The target is the twitching motility protein PilT.

Target sequence: MISIIAGPKGSGKTKKLINMANKDVESSKGNVIFVDDDKRHMYDLRHDLRFISMDEYPLKNADEFFGFLCGILSNDYDINKIYIDGLFKVMQANHDDIPKFIDKLKSISESYNIDFIMTISCTKNELNEDMHQYLI

Starting antibody Fv, with VH and VL each numbered sequentially: VH: QVQLVQSGAEVKKPGSSVKVSCKASGGTLTDYYIHWVRQAPGQGLEWIGRIDPDSGKTNYNQKFKGRATITADKSTSTAYMELSSLRSEDTAVYYCARVPIFVVDDSDYWGQGTLVTVSS VL: QIQLTQSPSSLSASVGDRVTITCSASSSVLLVYWYQQKPGKAPKAWIYYADWLESGVPSRFSGSGSGTDYTLTISSLQPEDFATYYCQQRRRFPFTFGGGTKVEIK

Co-folded model of the target and the binder:
Amino acid sequence: MISIIAGPKGSGKTKKLINMANKDVESSKGNVIFVDDDKRHMYDLRHDLRFISMDEYPLKNADEFFGFLCGILSNDYDINKIYIDGLFKVMQANHDDIPKFIDKLKSISESYNIDFIMTISCTKNELNEDMHQYLI
Amino acid sequence: QVQLVQSGAEVKKPGSSVKVSCKASGGTLTDYYIHWVRQAPGQGLEWIGRIDPDSGKTNYNQKFKGRATITADKSTSTAYMELSSLRSEDTAVYYCARVPIFVVDDSDYWGQGTLVTVSS
Amino acid sequence: QIQLTQSPSSLSASVGDRVTITCSASSSVLLVYWYQQKPGKAPKAWIYYADWLESGVPSRFSGSGSGTDYTLTISSLQPEDFATYYCQQRRRFPFTFGGGTKVEIK
């Protein structure tokens, strides 16, 4: 299942994502991954979450980030949820790259039964209307 | 604060049409969906459809296939729902709601409701 | 379409009681939205995302759940909480509501 929390910068999206992740790890039967662009929020997360800071992995585009996610999944079949904070920063891309990336994630989410929950900083006009189905 | 003000109660005959208006005051319709929801007497809530006033795109509950038409006029900050071929089971309170497209830091606001009575 | 089954359909409770309302979806949903409705009034947005309370909603209200199963809990029922509560899903068209749970004074 694909979920997107979208809104302008400073609208509280990251705090909401952190709260969701901390709650999910309490009840999850599988591993919960939290991906961020740096380590600023690491101390707000429960220690039984697997935290990944993308500043340790200098990926340059959405295709490289997708490959990185596939690498994580190939090494851990017990993952059931992946939280991604700041999707544009993490994949070093812009809003035009989102529809293609989400379509690729949808295929993985269905095949492996993994939930992806992501934050995107944008305005309504910057987000393709086809992505509205994933908004929460 | 935003208020949604709906048109007044209507009494209609079977086979006729009704058009309910929903005017936003103290705000705009941009960056929001306008939803239409009805509630028959003593019953629960039923979603009719929605419109994005910026693009004019609509989504309908297929139960109202071909009978419901939802429109919006950005210049007057007003949305409309027209229901045709009325039946007695269409007797309900009809609500409009302004629902944010981005849910962070914003809330739904509902109109006061419009009673539509369909009787011979 | 996704059916939401609320349970119970009605309940009688005393002030101070702990009340739990359930909402079960026929298939997995992202989240449910909770509304409070008093007689003769429009519904009010109550809990926006499971456990995110709308402005002015007392802290005695909480939401929880994931997948198909969701709850609304009132930790200590107050006189102003007697109303009908609805859950809603917005994952797939048509958007659907639960049948409602009427909370009445015992």
């Amino acid at each position: 299942m694909i979920s997107i929390i979208a809104g302008p910068k400073g609208s509280g999206k990251t705090k909401k994502l952190i709260n969701m992740a901390n709650k999910d790890v309490e009840s999850s039967k599988g591993n919960v991954i939290f991906v961020d662009d740096d380590k600023r929020h690491m101390y707000d997360l429960r220690h039984d979450l697997r935290f990944i800071s993308m500043d340790e992995y200098p990926l340059k585009n959405a295709d490289e980030f997708f490959g990185f996610l596939c690498g994580i999944l190939s090494n851990d079949y017990d993952i059931n949820k992946i939280y991604i904070d700041g999707l544009f920063k993490v994949m070093q891309a812009n809003h035009d790259d989102i529809p293609k990336f989400i379509d690729k994630l949808k295929s993985i989410s269905e095949s492996y039964n993994i939930d992806f929950i992501m934050t995107i900083s944008c305005t309504k006009n910057e987000l393709n209307e086809d992505m509205h189905q994933y908004l929460i | 604060q935003v208020q949604l003000v709906q048109s007044g109660a209507e009494v209609k005959k079977p086979g006729s049409s009704v058009k309910v208006s929903c005017k936003a005051s103290g705000g705009t319709l941009t960056d929001y969906y306008i939803h239409w929801v009805r509630q028959a007497p003593g019953q629960g809530l039923e979603w009719i459809g929605r419109i994005d006033p910026d693009s004019g795109k609509t989504n309908y509950n297929q139960k109202f296939k071909g009978r419901a038409t939802i429109t919006a006029d950005k210049s007057t900050s007003t949305a409309y729902m027209e229901l045709s071929s009325l039946r007695s089971e269409d007797t309900a309170v009809y609500y409009c709601a302004r629902v944010p497209i981005f849910v962070v830091d914003d809330s739904d606001y509902w109109g006061q409701g419009t009673l539509v009575t369909v009787s011979s | 379409q996704i059916q939401l089954t609320q349970s119970p359909s009605s309940l009688s409770a005393s002030v101070g009681d702990r009340v739990t309302i359930t909402c079960s979806a026929s298939s997995s949903v992202l989240l449910v939205y909770w509304y409070q409705q008093k007689p003769g009034k429009a519904p009010k947005a109550w809990i926006y995302y499971a456990d995110w309370l709308e402005s002015g909603v007392p802290s005695r209200f909480s939401g929880s759940g994931s997948g198909t199963d969701y709850t609304l809990t009132i930790s200590s029922l107050q006189p102003e909480d007697f109303a009908t509560y609805y859950c809603q899903q917005r994952r797939r068209f048509p958007f659907t509501f639960g049948g409602g749970t009427k909370v009445e004074i015992k």

All structures described here, and all gains, losses and neutral effects, are computed rather than measured.

## Step 1: VH D31Y

The CDR-H1 mutation VH D31Y ranks lower than the starting design, which remains the parent. The aspartate rests against target K124, so tyrosine may forfeit a favourable pairing of charges. The mutant cannot be placed reliably on the target, however, and its contacts are unknown.

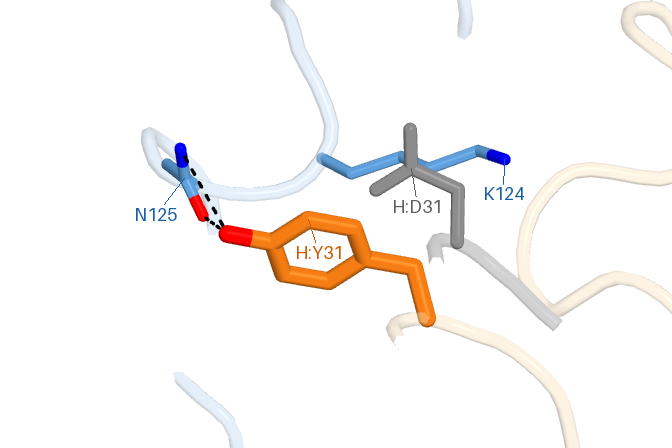
VH D31Y is shown near target K124 and N125, with the old side chain in gray, the new one in orange and the target residues in blue. The close-ups each come from a single predicted structure, whose polar contacts are dashed; a bond that most other predictions lack is treated as absent in the text.

## Step 2: VH F102D

With VH F102D, in CDR-H3, the modelled interaction gets weaker, and the mutation is dropped. The phenylalanine lies against target A6, G7, C122, T123, K124, L127 and L135. The mutant yields no dependable structure, but a small, charged side chain probably suits this largely nonpolar pocket poorly.

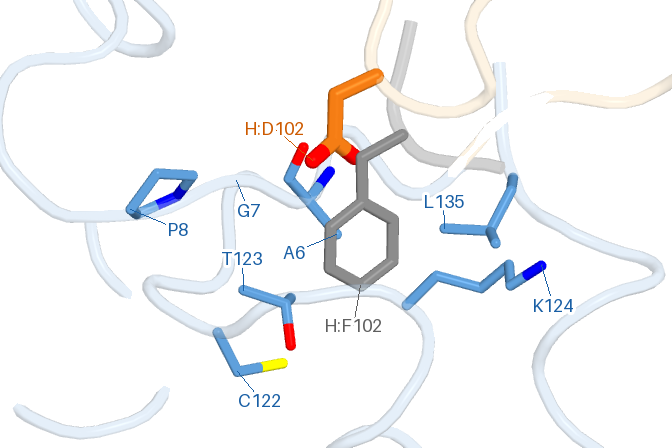
VH F102D is shown among target A6, G7, C122, T123, K124 and L135.

## Step 3: VH F102I

VH F102I ranks far higher and becomes the parent. Isoleucine keeps the contacts with target A6, G7, T123 and K124 but gives up C122, L127 and L135. Next to it, VH V103 leaves target I136, meets S11 and forms a backbone-to-backbone hydrogen bond with A6. VL L31 gains target M20, while VH V104 loses target K13 and VL L30 loses target I136. The smaller hydrophobic residue may let the loop settle more favourably in this background.

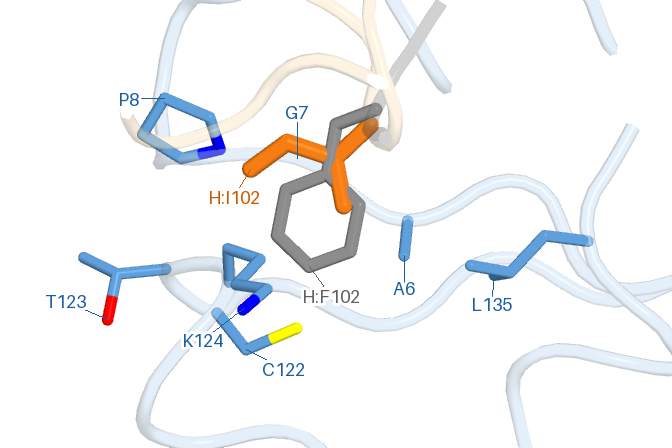
VH F102I is shown with target A6, G7, C122, T123, K124 and L135.

## Step 4: VH I102W

The modelled interaction becomes far weaker with VH I102W, so isoleucine stays. Whereas the parent fits against target A6, G7, T123 and K124, the mutant has no well-defined placement. The double ring of tryptophan is plausibly too bulky for the pocket.

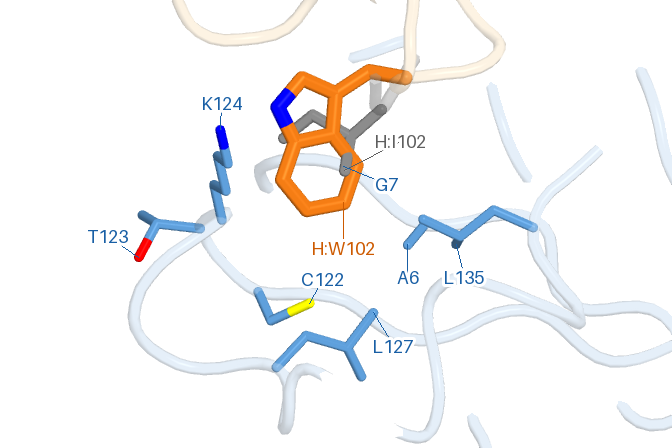
VH I102W appears beside target A6, G7, T123, K124, L127 and L135.

## Step 5: VH D52Y

In CDR-H2, VH D52Y ranks higher and is carried forward. The aspartate forms a salt bridge with target K124 but also sits near the negative charge of E129. Tyrosine instead lies against target E129 and H132, while VH Y33 gains packing with that histidine and VL L30 and L31 meet target I136. Relief of repulsion and the added packing appear to outweigh the losses, which include the salt bridges from VH D52 and D54 to target K124.

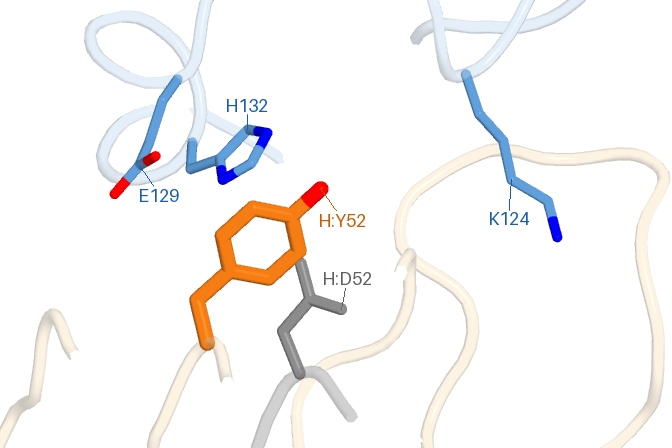
VH D52Y is drawn with target K124, E129 and H132.

## Step 6: VH R50L

VH R50L, also in CDR-H2, ranks far lower and is discarded. The arginine only grazes target H132, and leucine makes no consistent contact. Further away, VL L30 loses target I136 and VL Y49 loses target I5. The direct contacts do not explain so large a drop; the arginine may help to hold the surrounding loops in place.

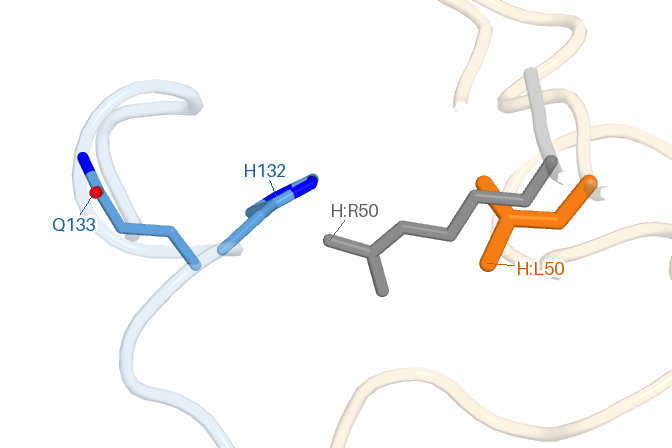
VH R50L is shown near target H132 and Q133.

## Step 7: VH D31Y

Applied to the present parent, VH D31Y makes the modelled interaction stronger and is retained. Tyrosine preserves the aspartate's contact with target K124 and extends to N125, presumably because its ring covers more surface. The same mutation ranks lower in step 1, so its value seems to depend on VH F102I, VH D52Y or both.

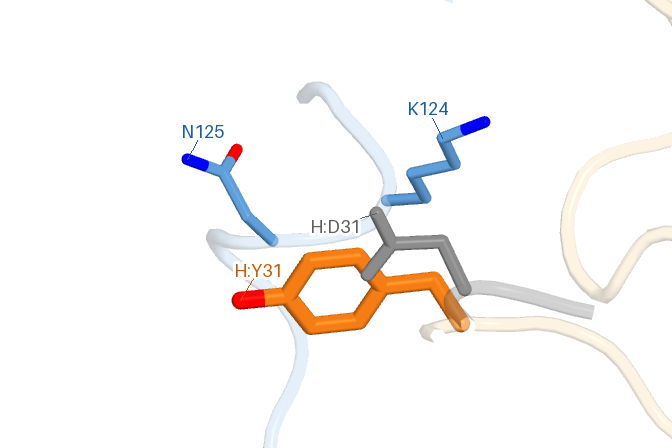
VH D31Y appears alongside target K124 and N125.

## Step 8: VH I102F

The reversion VH I102F ranks higher, giving a new parent. Phenylalanine adds target C122 to the contacts with A6, G7, T123 and K124. VH V103 regains target I136, VH V104 regains target K13, and VL D51 forms a salt bridge with target K23. In exchange, VH Y32 loses a hydrogen bond to target K124 and VL L31 leaves target I136. The preference of step 3 is thus reversed, suggesting that one or both of VH Y31 and Y52 help the interface accommodate the ring.

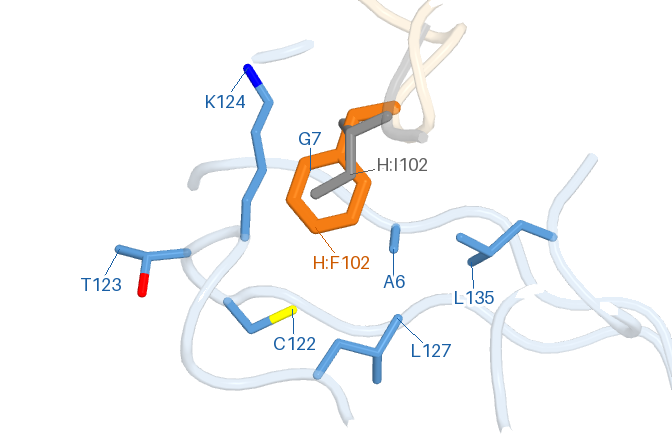
VH I102F is drawn among target A6, G7, C122, T123 and K124.

## Step 9: VH Y33H

The design ranks lower with VH Y33H, and tyrosine is kept at this CDR-H1 position. Both rings lie against target H132 and hydrogen-bond to it, so their own contacts do not separate them. The smaller ring may support CDR-H3 less well: VH I101 loses target H132 and VH V103 loses target I136, although VH F102 gains target P8.

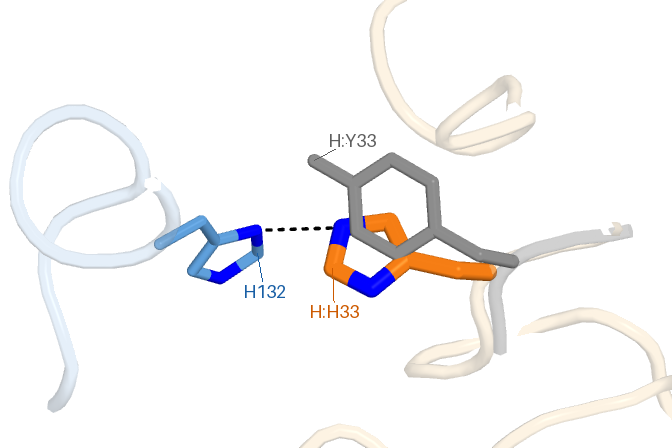
VH Y33H is shown next to target H132.

## Step 10: VH V104Y

VH V104Y weakens the modelled interaction and is not adopted. Like valine, tyrosine touches target I5, S11 and K13, so its bulk brings no new partner. Gains elsewhere include a salt bridge from VH D105 to target K124, but that aspartate leaves target P8 and VH V103 leaves target I136. The ring may push CDR-H3 into a less favourable position.

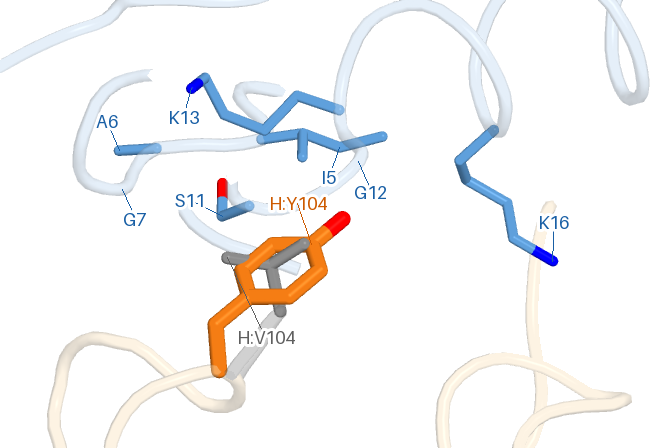
VH V104Y appears with target I5, S11, G12, K13 and K16.

## Step 11: VH I101P

A lower rank follows VH I101P, leaving the parent in place. Isoleucine spans target K124 and H132, whereas proline reaches only K124, and VH V103 again loses target I136. New contacts, including a salt bridge from VH D106 to target K124, evidently do not compensate. Both the short reach of proline and its constraint on the CDR-H3 backbone could contribute.

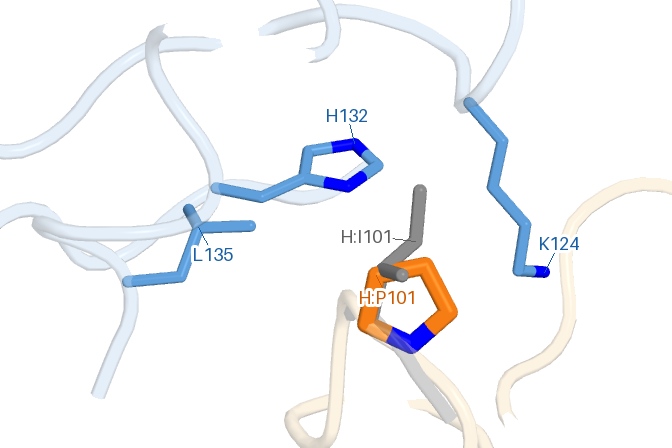
VH I101P is drawn near target K124, H132 and L135.

## Step 12: VH Y52L

VH Y52L ranks about level with the parent, which is kept. Leucine retains target H132 but not E129, and VH Y33 loses its packing and hydrogen bond with the histidine. Meanwhile VH F102 reaches target L127 and VL R91 hydrogen-bonds to target S3. These changes may offset each other, and leucine, like tyrosine, avoids placing a negative charge beside target E129.

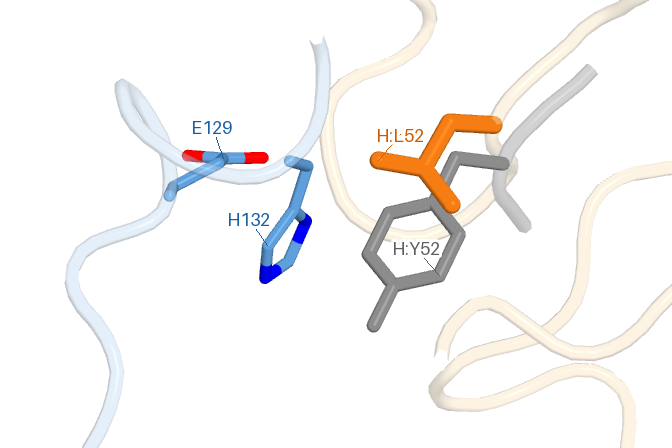
VH Y52L is shown beside target E129 and H132.

## Step 13: VH F102L

The modelled interaction gets weaker with VH F102L, so phenylalanine remains. Both residues touch target A6, G7, C122, T123 and K124, but leucine may fill the space less well than a flat ring. VH V103, V104 and D105 lose target I136, K13 and P8, respectively. The backbone hydrogen bond between VH V103 and target A6 returns, showing that this bond does not guarantee a higher rank.

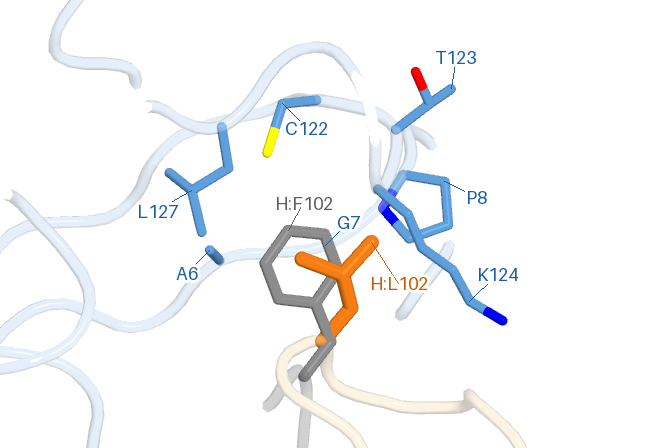
VH F102L appears among target A6, G7, P8, C122, T123 and K124.

## Step 14: VH F102E

VH F102E ranks far lower and is set aside. Glutamate merely brushes target A6 and abandons G7, C122, T123 and K124. Although VH Y32 and D106 gain polar contacts with target K124, the packing in the pocket is largely gone. As with aspartate in step 2, burying a carboxylate here is probably too costly.

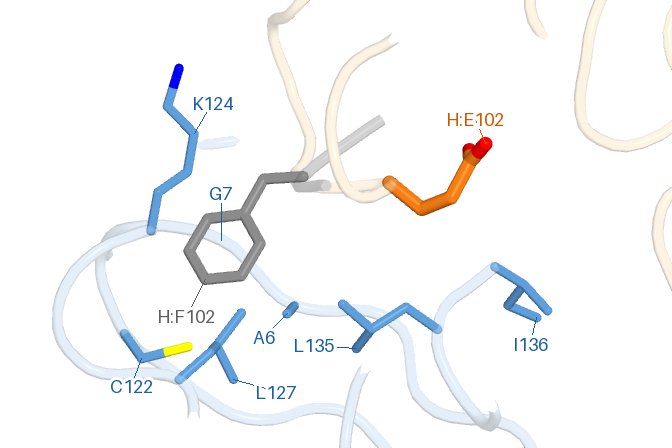
VH F102E is drawn with target A6, G7, C122, K124, L127 and L135.

## Step 15: VH Y52F

VH Y52F leaves the modelled interaction essentially unchanged, and the parent keeps its tyrosine. Phenylalanine lies against target E129 and H132 just as tyrosine does, which suggests that the hydroxyl group contributes little.

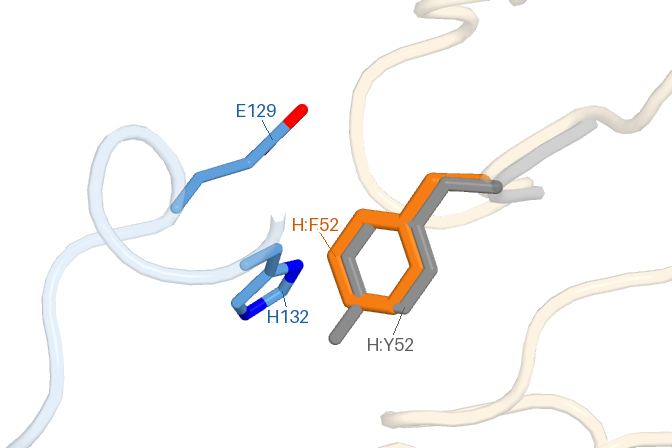
VH Y52F is shown with target E129 and H132.

## The final design and what the predictions favour

The best design is that of step 8, which ranks far higher than the start. It carries VH D31Y and VH D52Y, with VH position 102 back at its original phenylalanine.

Final sequence: VH: QVQLVQSGAEVKKPGSSVKVSCKASGGTLTYYYIHWVRQAPGQGLEWIGRIYPDSGKTNYNQKFKGRATITADKSTSTAYMELSSLRSEDTAVYYCARVPIFVVDDSDYWGQGTLVTVSS VL: QIQLTQSPSSLSASVGDRVTITCSASSSVLLVYWYQQKPGKAPKAWIYYADWLESGVPSRFSGSGSGTDYTLTISSLQPEDFATYYCQQRRRFPFTFGGGTKVEIK

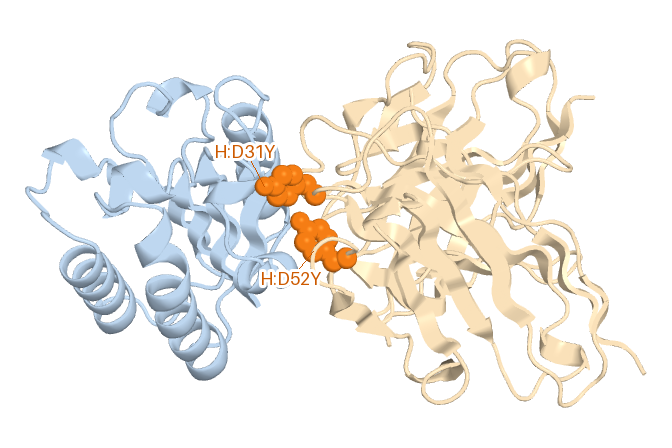
The whole final complex is shown with the target in pale blue, the binder in pale orange and the side chains that differ from the start as orange spheres.

The predictions favour a hydrophobic anchor of moderate size at VH 102, seated against target A6, G7 and C122 to K124. Phenylalanine is preferred once VH Y31 and Y52 are present, and isoleucine in the starting background. On either side, VH I101 ranks above proline and the compact VH V104 above tyrosine.

Around target E129 and H132, the predictions favour an uncharged packing residue at VH 52, where tyrosine, phenylalanine and leucine perform alike, together with VH Y33. VH Y31 extends the interface to target N125, although it helps only in the later background.

VL is never mutated, so its preferences are untested. In the final model, VL L30, L31, Y49 and W52 present hydrophobic and aromatic surfaces around target I5, K16, M20 and I136. VL D51 pairs with target K16 and K23, and VL R91 with target D115.

The changes most strongly disfavoured are glutamate or tryptophan at VH 102 and leucine in place of VH R50, despite that arginine's scant contact with the target. Aspartate is also disfavoured at VH 102 and at VH 52, beside target E129. Because the rankings at VH 31 and 102 reverse as other residues change, the predicted preferences there hold only in the context of the surrounding loops.